The target is a GIY-YIG domain-containing protein from Bacteria candidate phyla.

Target sequence: MFYYVYVLQSEYAKELYIGYTADLPKRVKEHNQGVSISTKRYMPWKLIHYESFLNEADAMRRERYLKTNQGCRLLQRMLKEYLYVKGRNASRTFTTRGPGKLYET

Starting binder: SDSPEERERREAALKIAEAAARRVVALIKKLKAEGMSSEELYRIASAALIKLQKFGDANKLTDEQMDRIVDIMRKAYNIVFN

Predicted structure:
Amino acid sequence: MFYYVYVLQSEYAKELYIGYTADLPKRVKEHNQGVSISTKRYMPWKLIHYESFLNEADAMRRERYLKTNQGCRLLQRMLKEYLYVKGRNASRTFTTRGPGKLYET
Amino acid sequence: SDSPEERERREAALKIAEAAARRVVALIKKLKAEGMSSEELYRIASAALIKLQKFGDANKLTDEQMDRIVDIMRKAYNIVFN
Repeated sequence: MFYYVYVLQSEYAKELYIGYTADLPKRVKEHNQGVSISTKRYMPWKLIHYESFLNEADAMRRERYLKTNQGCRLLQRMLKEYLYVKGRNASRTFTTRGPGKLYET
Repeated sequence: SDSPEERERREAALKIAEAAARRVVALIKKLKAEGMSSEELYRIASAALIKLQKFGDANKLTDEQMDRIVDIMRKAYNIVFN
């Protein structure tokens, strides 16, 4: 059984949310149903990155790191092409996957 | 500044947004009953929510007022996913 560290980006406000779960499809769906009060305000959410770990402690350690300033900078580098196009030209239409793919990936 | 006029203007904008959100919920329910896929229903609900949130920002709605709009729209997402 794997544990997943995942990164969501708000499609409304460019906020990132970082979490971990054993059931990634279910957890992403929960965020987009507004079950979590902490993420409800910035719905809808798009899954933009995830990592899998066999050991839960390794996943938890990775989640904590990605929530730091250094971890956030790492995410910016790892997802440079995606975030650059979306962040710089947010008013332009650049869509390759669409929100419909968010909760299935 | 939170003048009485500004509060009245925000409440009028909120009522417009709430009515629009309720119409989206009704539309999603109808389209689902007609057999539209969850993926397409999700796209429609999400586009509407983004527009409603931007409308709220443009009218300087409070976080509590925005929560009311989002709470109505959650009904649409419940229909999409269930």

All structures and shifts in binding here are computed by a model, not measured.

## Step 1: Y42I and Q53I

What do Y42I and Q53I do, given that binder Y42 hydrogen-bonds to target N32 and W45, and binder Q53 to target R41 and M43? Predicted binding is greatly reduced, and the starting design remains the incumbent. No reliable pose emerges, plausibly because isoleucine side chains cannot make these bonds.

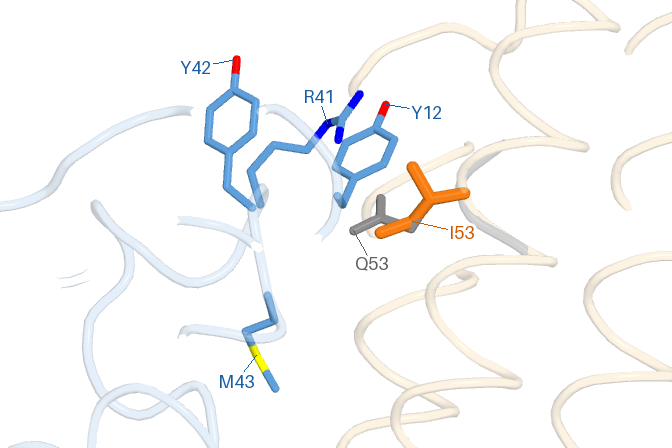
Q53I overlaid on the earlier pose, with the old side chain gray, the new one orange, and target Y12, R41, Y42 and M43 blue. Throughout, dashed lines are the polar contacts of just the one model drawn; the discussion ignores those that don't recur across predictions.

## Step 2: I50H and F81N

Binder I50 rests against target E11 and P44, and binder F81 against target K29, N32 and Q33. How do I50H and F81N fare? The variant is a far poorer predicted binder. Its placement is uncertain, perhaps because both changes give up hydrophobic packing.

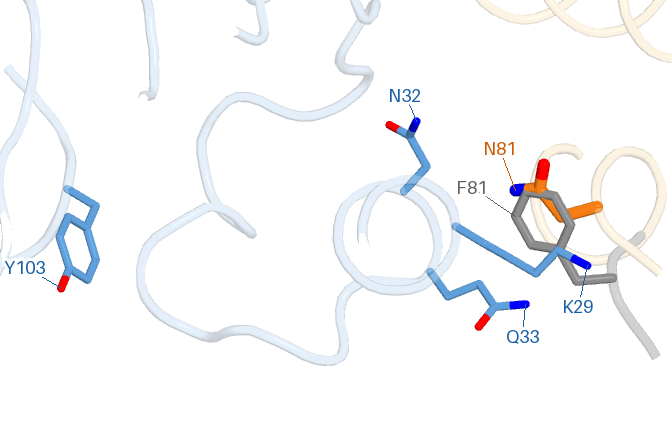
F81N beside target K29, N32 and Q33.

## Step 3: L49N and R74G

What follows from L49N and R74G, when binder L49 covers target M43 and P44 and binder R74 hydrogen-bonds to the backbone of target Q33 and G34? Computed binding goes down sharply. No dependable pose is found; asparagine probably suits the nonpolar patch poorly, and glycine may loosen the binder's third helix.

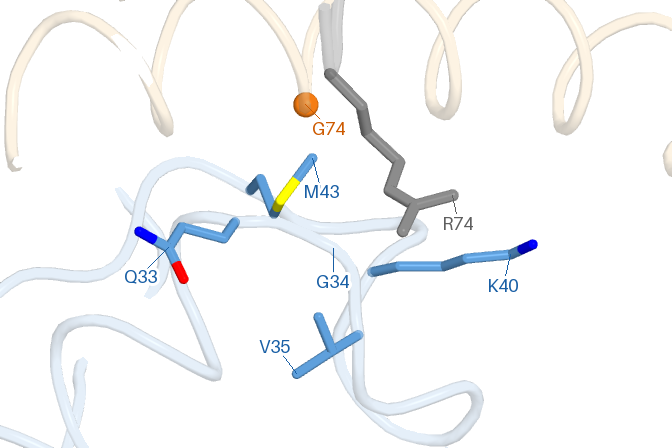
R74G near target Q33, G34 and K40.

## Step 4: R74F and Y77L

Binder R74 also lies near the like charge of target K40, while binder Y77 touches target M43. What is the effect of R74F and Y77L? The pair underperforms badly in silico. The model cannot place it with confidence, so lost hydrogen bonds and lost tyrosine packing are only candidate causes.

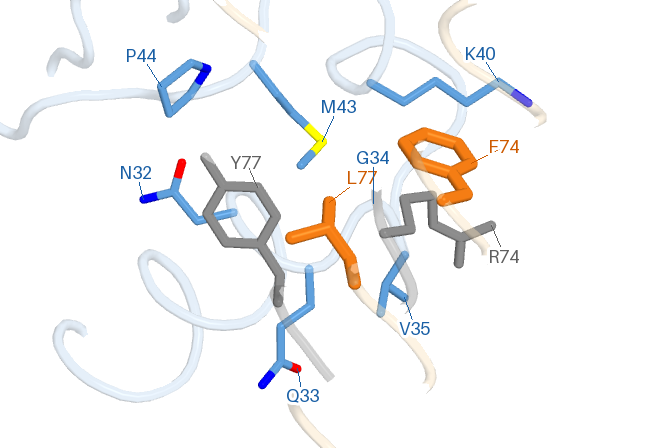
R74F and Y77L with target Q33, G34, K40 and M43.

## Step 5: L49F and Q53K

How do L49F and Q53K compare with a leucine lying on target M43 and P44 and a glutamine bonded to target R41 and M43? The variant is predicted to bind worse. Its pose is unresolved; the ring may be too bulky, but the two changes are not tested separately.

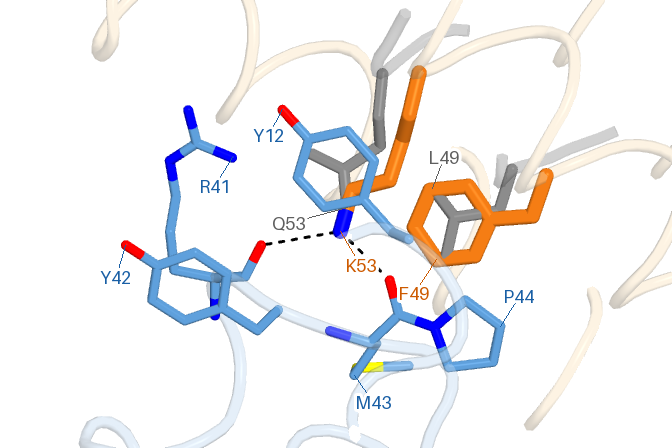
Q53K and L49F facing target Y12, R41, M43 and P44.

## Step 6: E39M and N82E

Binder E39 has no lasting target contact, and binder N82 only grazes target Q33. What comes of E39M and N82E? Predicted binding is reduced. Neither new residue holds a contact, so the interface offers no clear explanation.

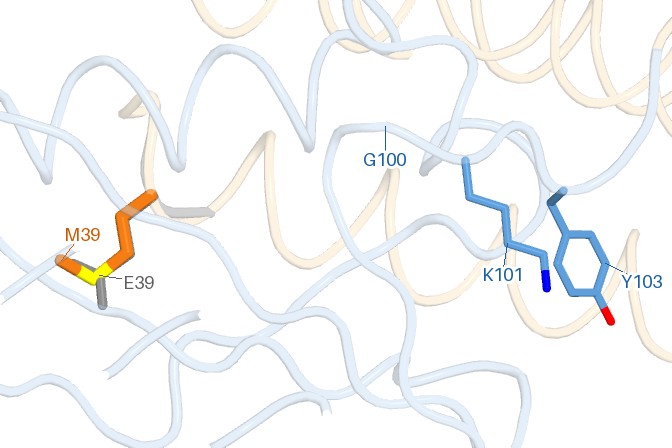
E39M with target G100, K101 and Y103.

## Step 7: L49R and D71Y

What happens when L49R replaces the leucine over target M43 and P44, and D71Y replaces the salt-bridge partner of target K40? Computed binding drops steeply. There is no trustworthy pose, possibly because a charge lands on a nonpolar patch while an ion pair disappears.

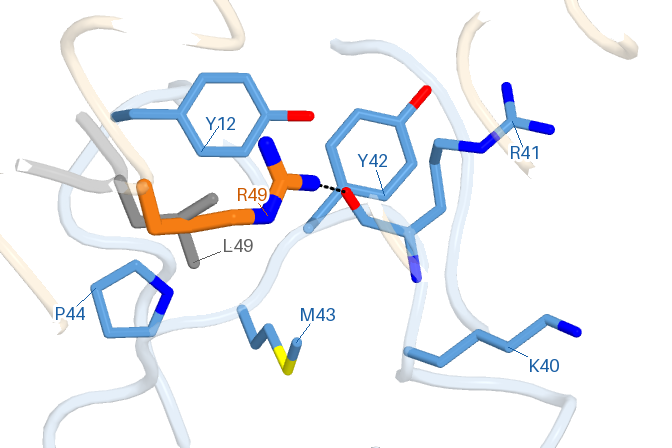
L49R near target K40, M43 and P44.

## Step 8: Q53K and D71N

Binder Q53 touches target Y12 and bonds to target R41 and M43, and binder D71 pairs with target K40. Where do Q53K and D71N lead? Predicted binding is improved, and this design becomes the incumbent.

Binder K53 keeps the contact with target Y12 and the bonds to the backbone of target R41 and M43, whose carbonyls likely suit its amino group. Target K40 now hydrogen-bonds to binder N71 and forms a salt bridge with binder D67. Binder N78 gains a bond to target Q33, while binder R74 loses its bond to target G34 and its packing against target K40. The rearranged network may explain the gain, but neither change can claim it alone.

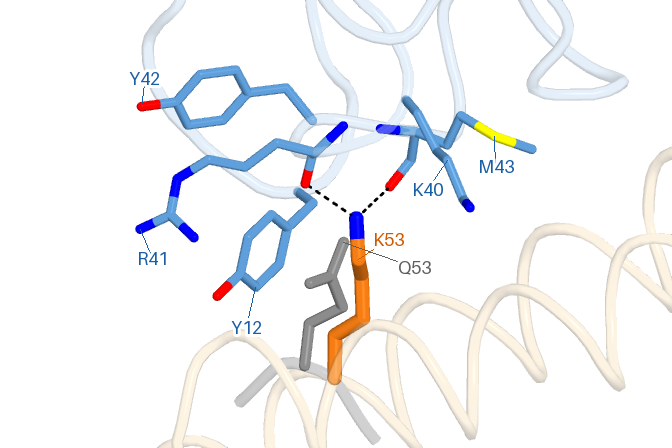
Q53K beside target Y12, R41 and M43.

## Step 9: I50V and R74I

What do I50V and R74I bring, in place of an isoleucine on target E11 and P44 and an arginine touching target Q33 and G34? The variant outperforms the incumbent in silico, and both changes are carried forward. Binder V50 keeps the same partners, while binder I74 gives up a backbone bond and nestles against target Q33 and M43. Nonpolar contact with the methionine and less repulsion from target K40 are plausible contributors.

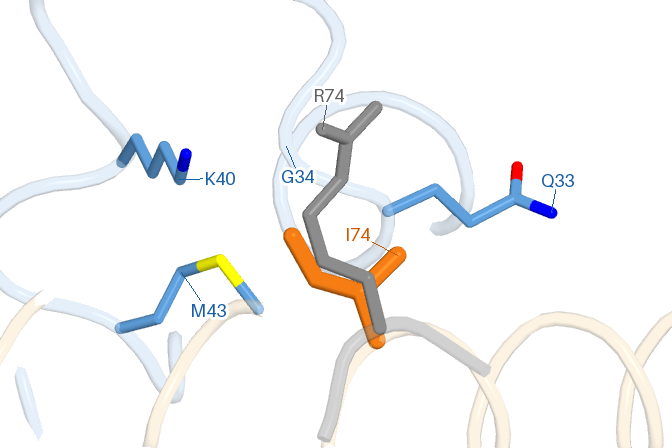
R74I among target Q33, G34, K40 and M43.

## Step 10: I74N and Y77G

Binder I74 and Y77 both touch target M43. How does the design respond to I74N and Y77G? It is predicted to bind much worse. Binder N74 bonds to the backbone of target Q33, but binder G77 holds no contact and binder F81 leaves target Q33. The new bond apparently cannot repay the lost packing.

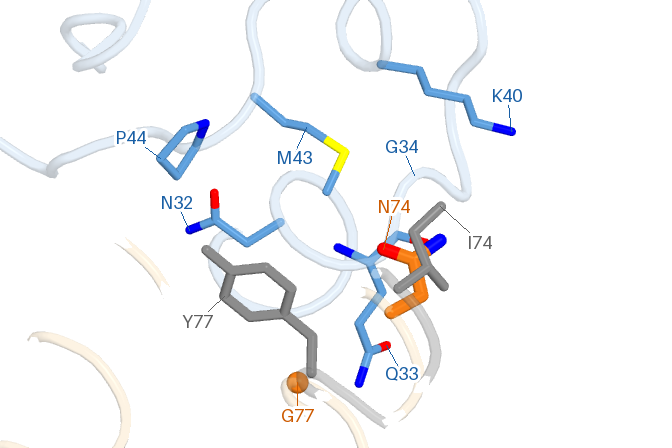
I74N and Y77G near target N32, Q33 and M43.

## Step 11: L49H and D67P

What results from L49H, at the contact with target M43 and P44, and D67P, at the salt bridge to target K40? Predicted binding falls a long way. Binder H49 keeps the leucine's partners and binder Y42 gains a bond to target E11, but the salt bridge is gone. Proline may also distort the third helix.

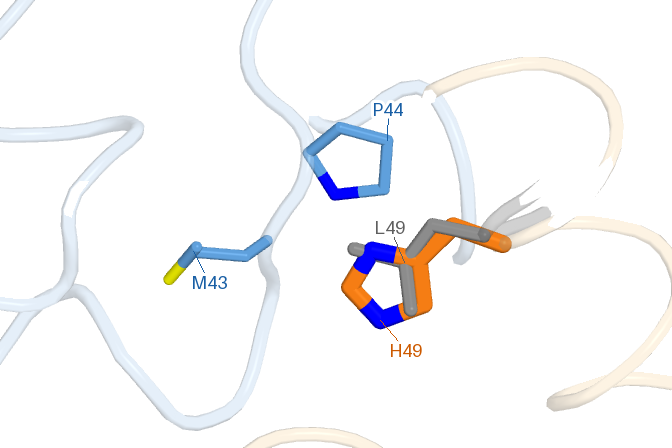
L49H against target M43 and P44.

## Step 12: V50I and K53N

Binder V50 meets target E11 and P44, and binder K53 reaches the backbone of target R41 and M43. How do V50I and K53N perform? They make a poorer predicted binder. Binder I50 adds contact with target Y12, and binder I74 with target G34. Binder N53, however, misses the backbone of target R41, perhaps because it is too short.

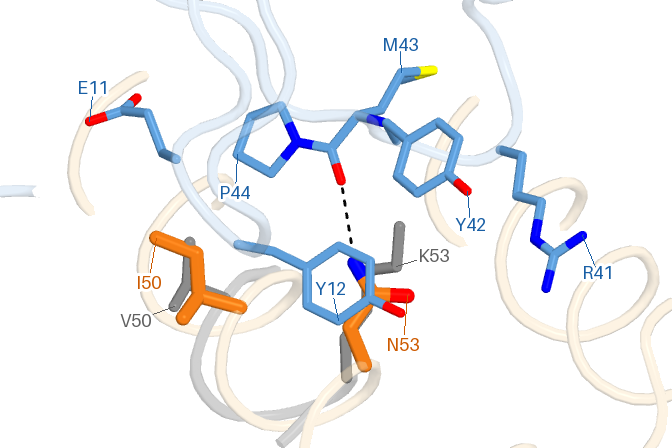
K53N and V50I with target E11, Y12, R41, M43 and P44.

## Step 13: D67W and Y77S

What if D67W replaces the aspartate paired with target K40, and Y77S the tyrosine on target M43? Computed binding goes far down. No convincing pose remains, which may reflect losing charge pairing and aromatic packing together.

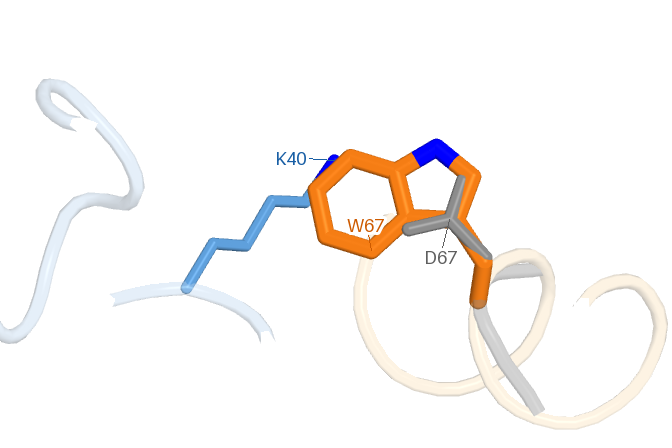
D67W overlaid on the earlier pose, beside target K40.

## Step 14: K15E and A45W

Neither binder K15, in the first helix, nor binder A45, in the second, touches the target consistently. What do K15E and A45W do? The result is a far better predicted binder and the new incumbent.

Binder W45 lies across target N32, M43 and P44, while binder E15 makes no lasting contact. Binder Y77 shifts from target M43 to target K29 and Q33, binder Y42 loses its bond to target N32, and binder F81 leaves target Q33. The broad indole ring covering nonpolar surface is the likelier cause, though it is not tested alone.

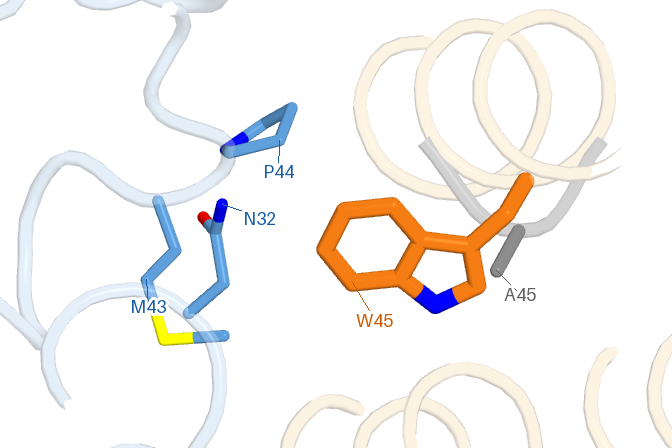
A45W with target N32, M43 and P44.

## Step 15: K54I and D67S

How do K54I and D67S fare, when binder K54 only brushes target Y12 and binder D67 pairs with target K40? Predicted binding is reduced. Binder I54 stays marginal, binder S67 hydrogen-bonds to target K40, and binder K53 gains a bond to that residue's backbone. These bonds probably fall short of the salt bridge.

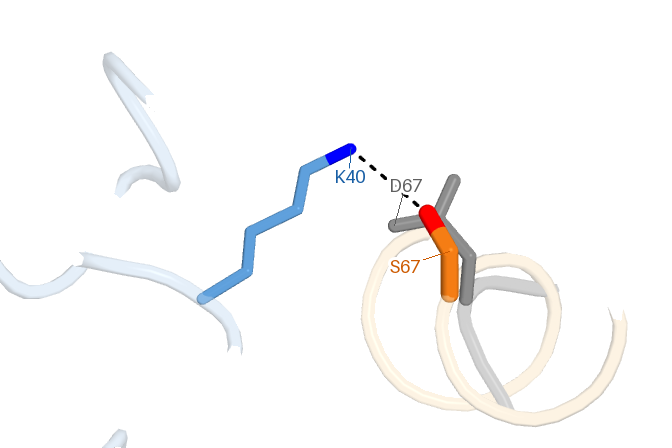
D67S beside target K40.

## Step 16: L49Y and D57F

Binder L49 sits on target M43 and P44, and binder D57 hydrogen-bonds to target Y12. What follows from L49Y and D57F? The variant underperforms heavily in silico. Its docking is uncertain; tyrosine may crowd the patch, and phenylalanine cannot supply the aspartate's bond.

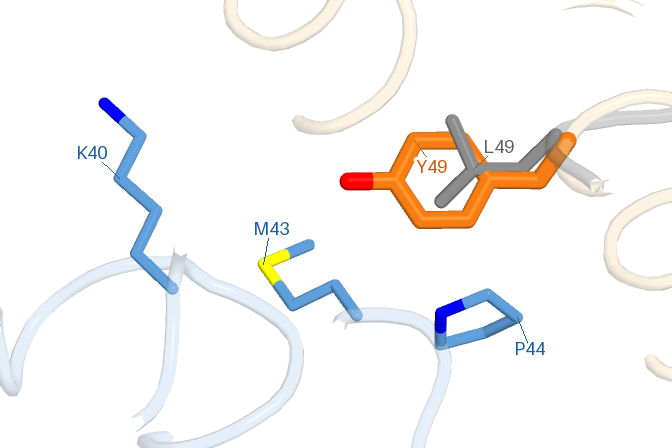
L49Y overlaid on the earlier pose, near target K40, M43 and P44.

## Step 17: K53I and I74R

What happens when K53I replaces the lysine bonded to target R41 and M43, and I74R the isoleucine against target Q33 and M43? The design is predicted to bind far worse. No pose is well supported, plausibly because the backbone bonds are lost and positive charge returns near target K40.

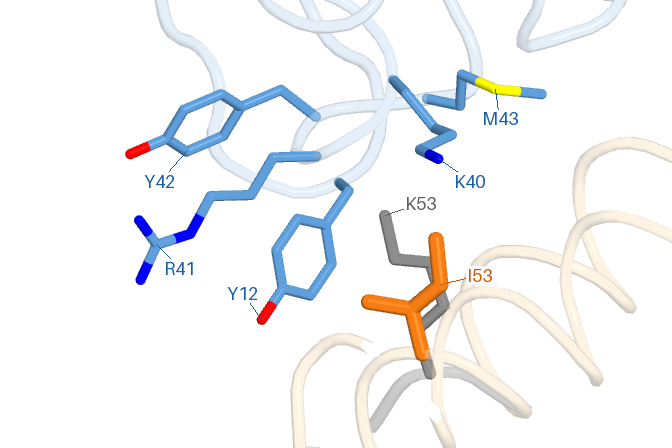
K53I near target Y12, R41 and M43.

## What this target wants

The best design overall comes from step 14. It carries K15E, A45W, I50V, Q53K, D71N and R74I, has a confidently modelled interface, and is predicted to bind far better than the start.

Final binder: SDSPEERERREAALEIAEAAARRVVALIKKLKAEGMSSEELYRIWSAALVKLKKFGDANKLTDEQMDRIVNIMIKAYNIVFN

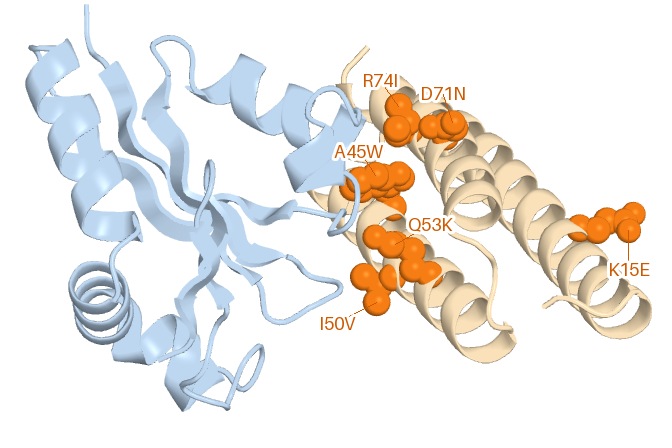
The final complex, with the target pale blue, the binder pale orange, and side chains that differ from the start as orange spheres.

The predictions favor hydrophobic cover for target M43 and P44, supplied by binder W45, L49, V50, V70 and I74. Beside these, the rings of binder Y77 and F81 lie along the target helix bearing K29, N32 and Q33.

Around this core, they favor a long hydrogen-bond donor such as lysine at binder position 53, reaching the backbone of target R41 and M43. Acidic binder D63 and D67 meet target R41 and K40, respectively. Binder Y42, D57, N71 and N78 add hydrogen bonds to target E11, Y12, K40 and Q33, in that order.

The predictions disfavor polar or aromatic replacements for binder L49, a short or nonpolar residue at binder position 53, loss of the acid at 67, and smaller side chains at 77. Every step pairs two changes, so these preferences for single positions remain inferences.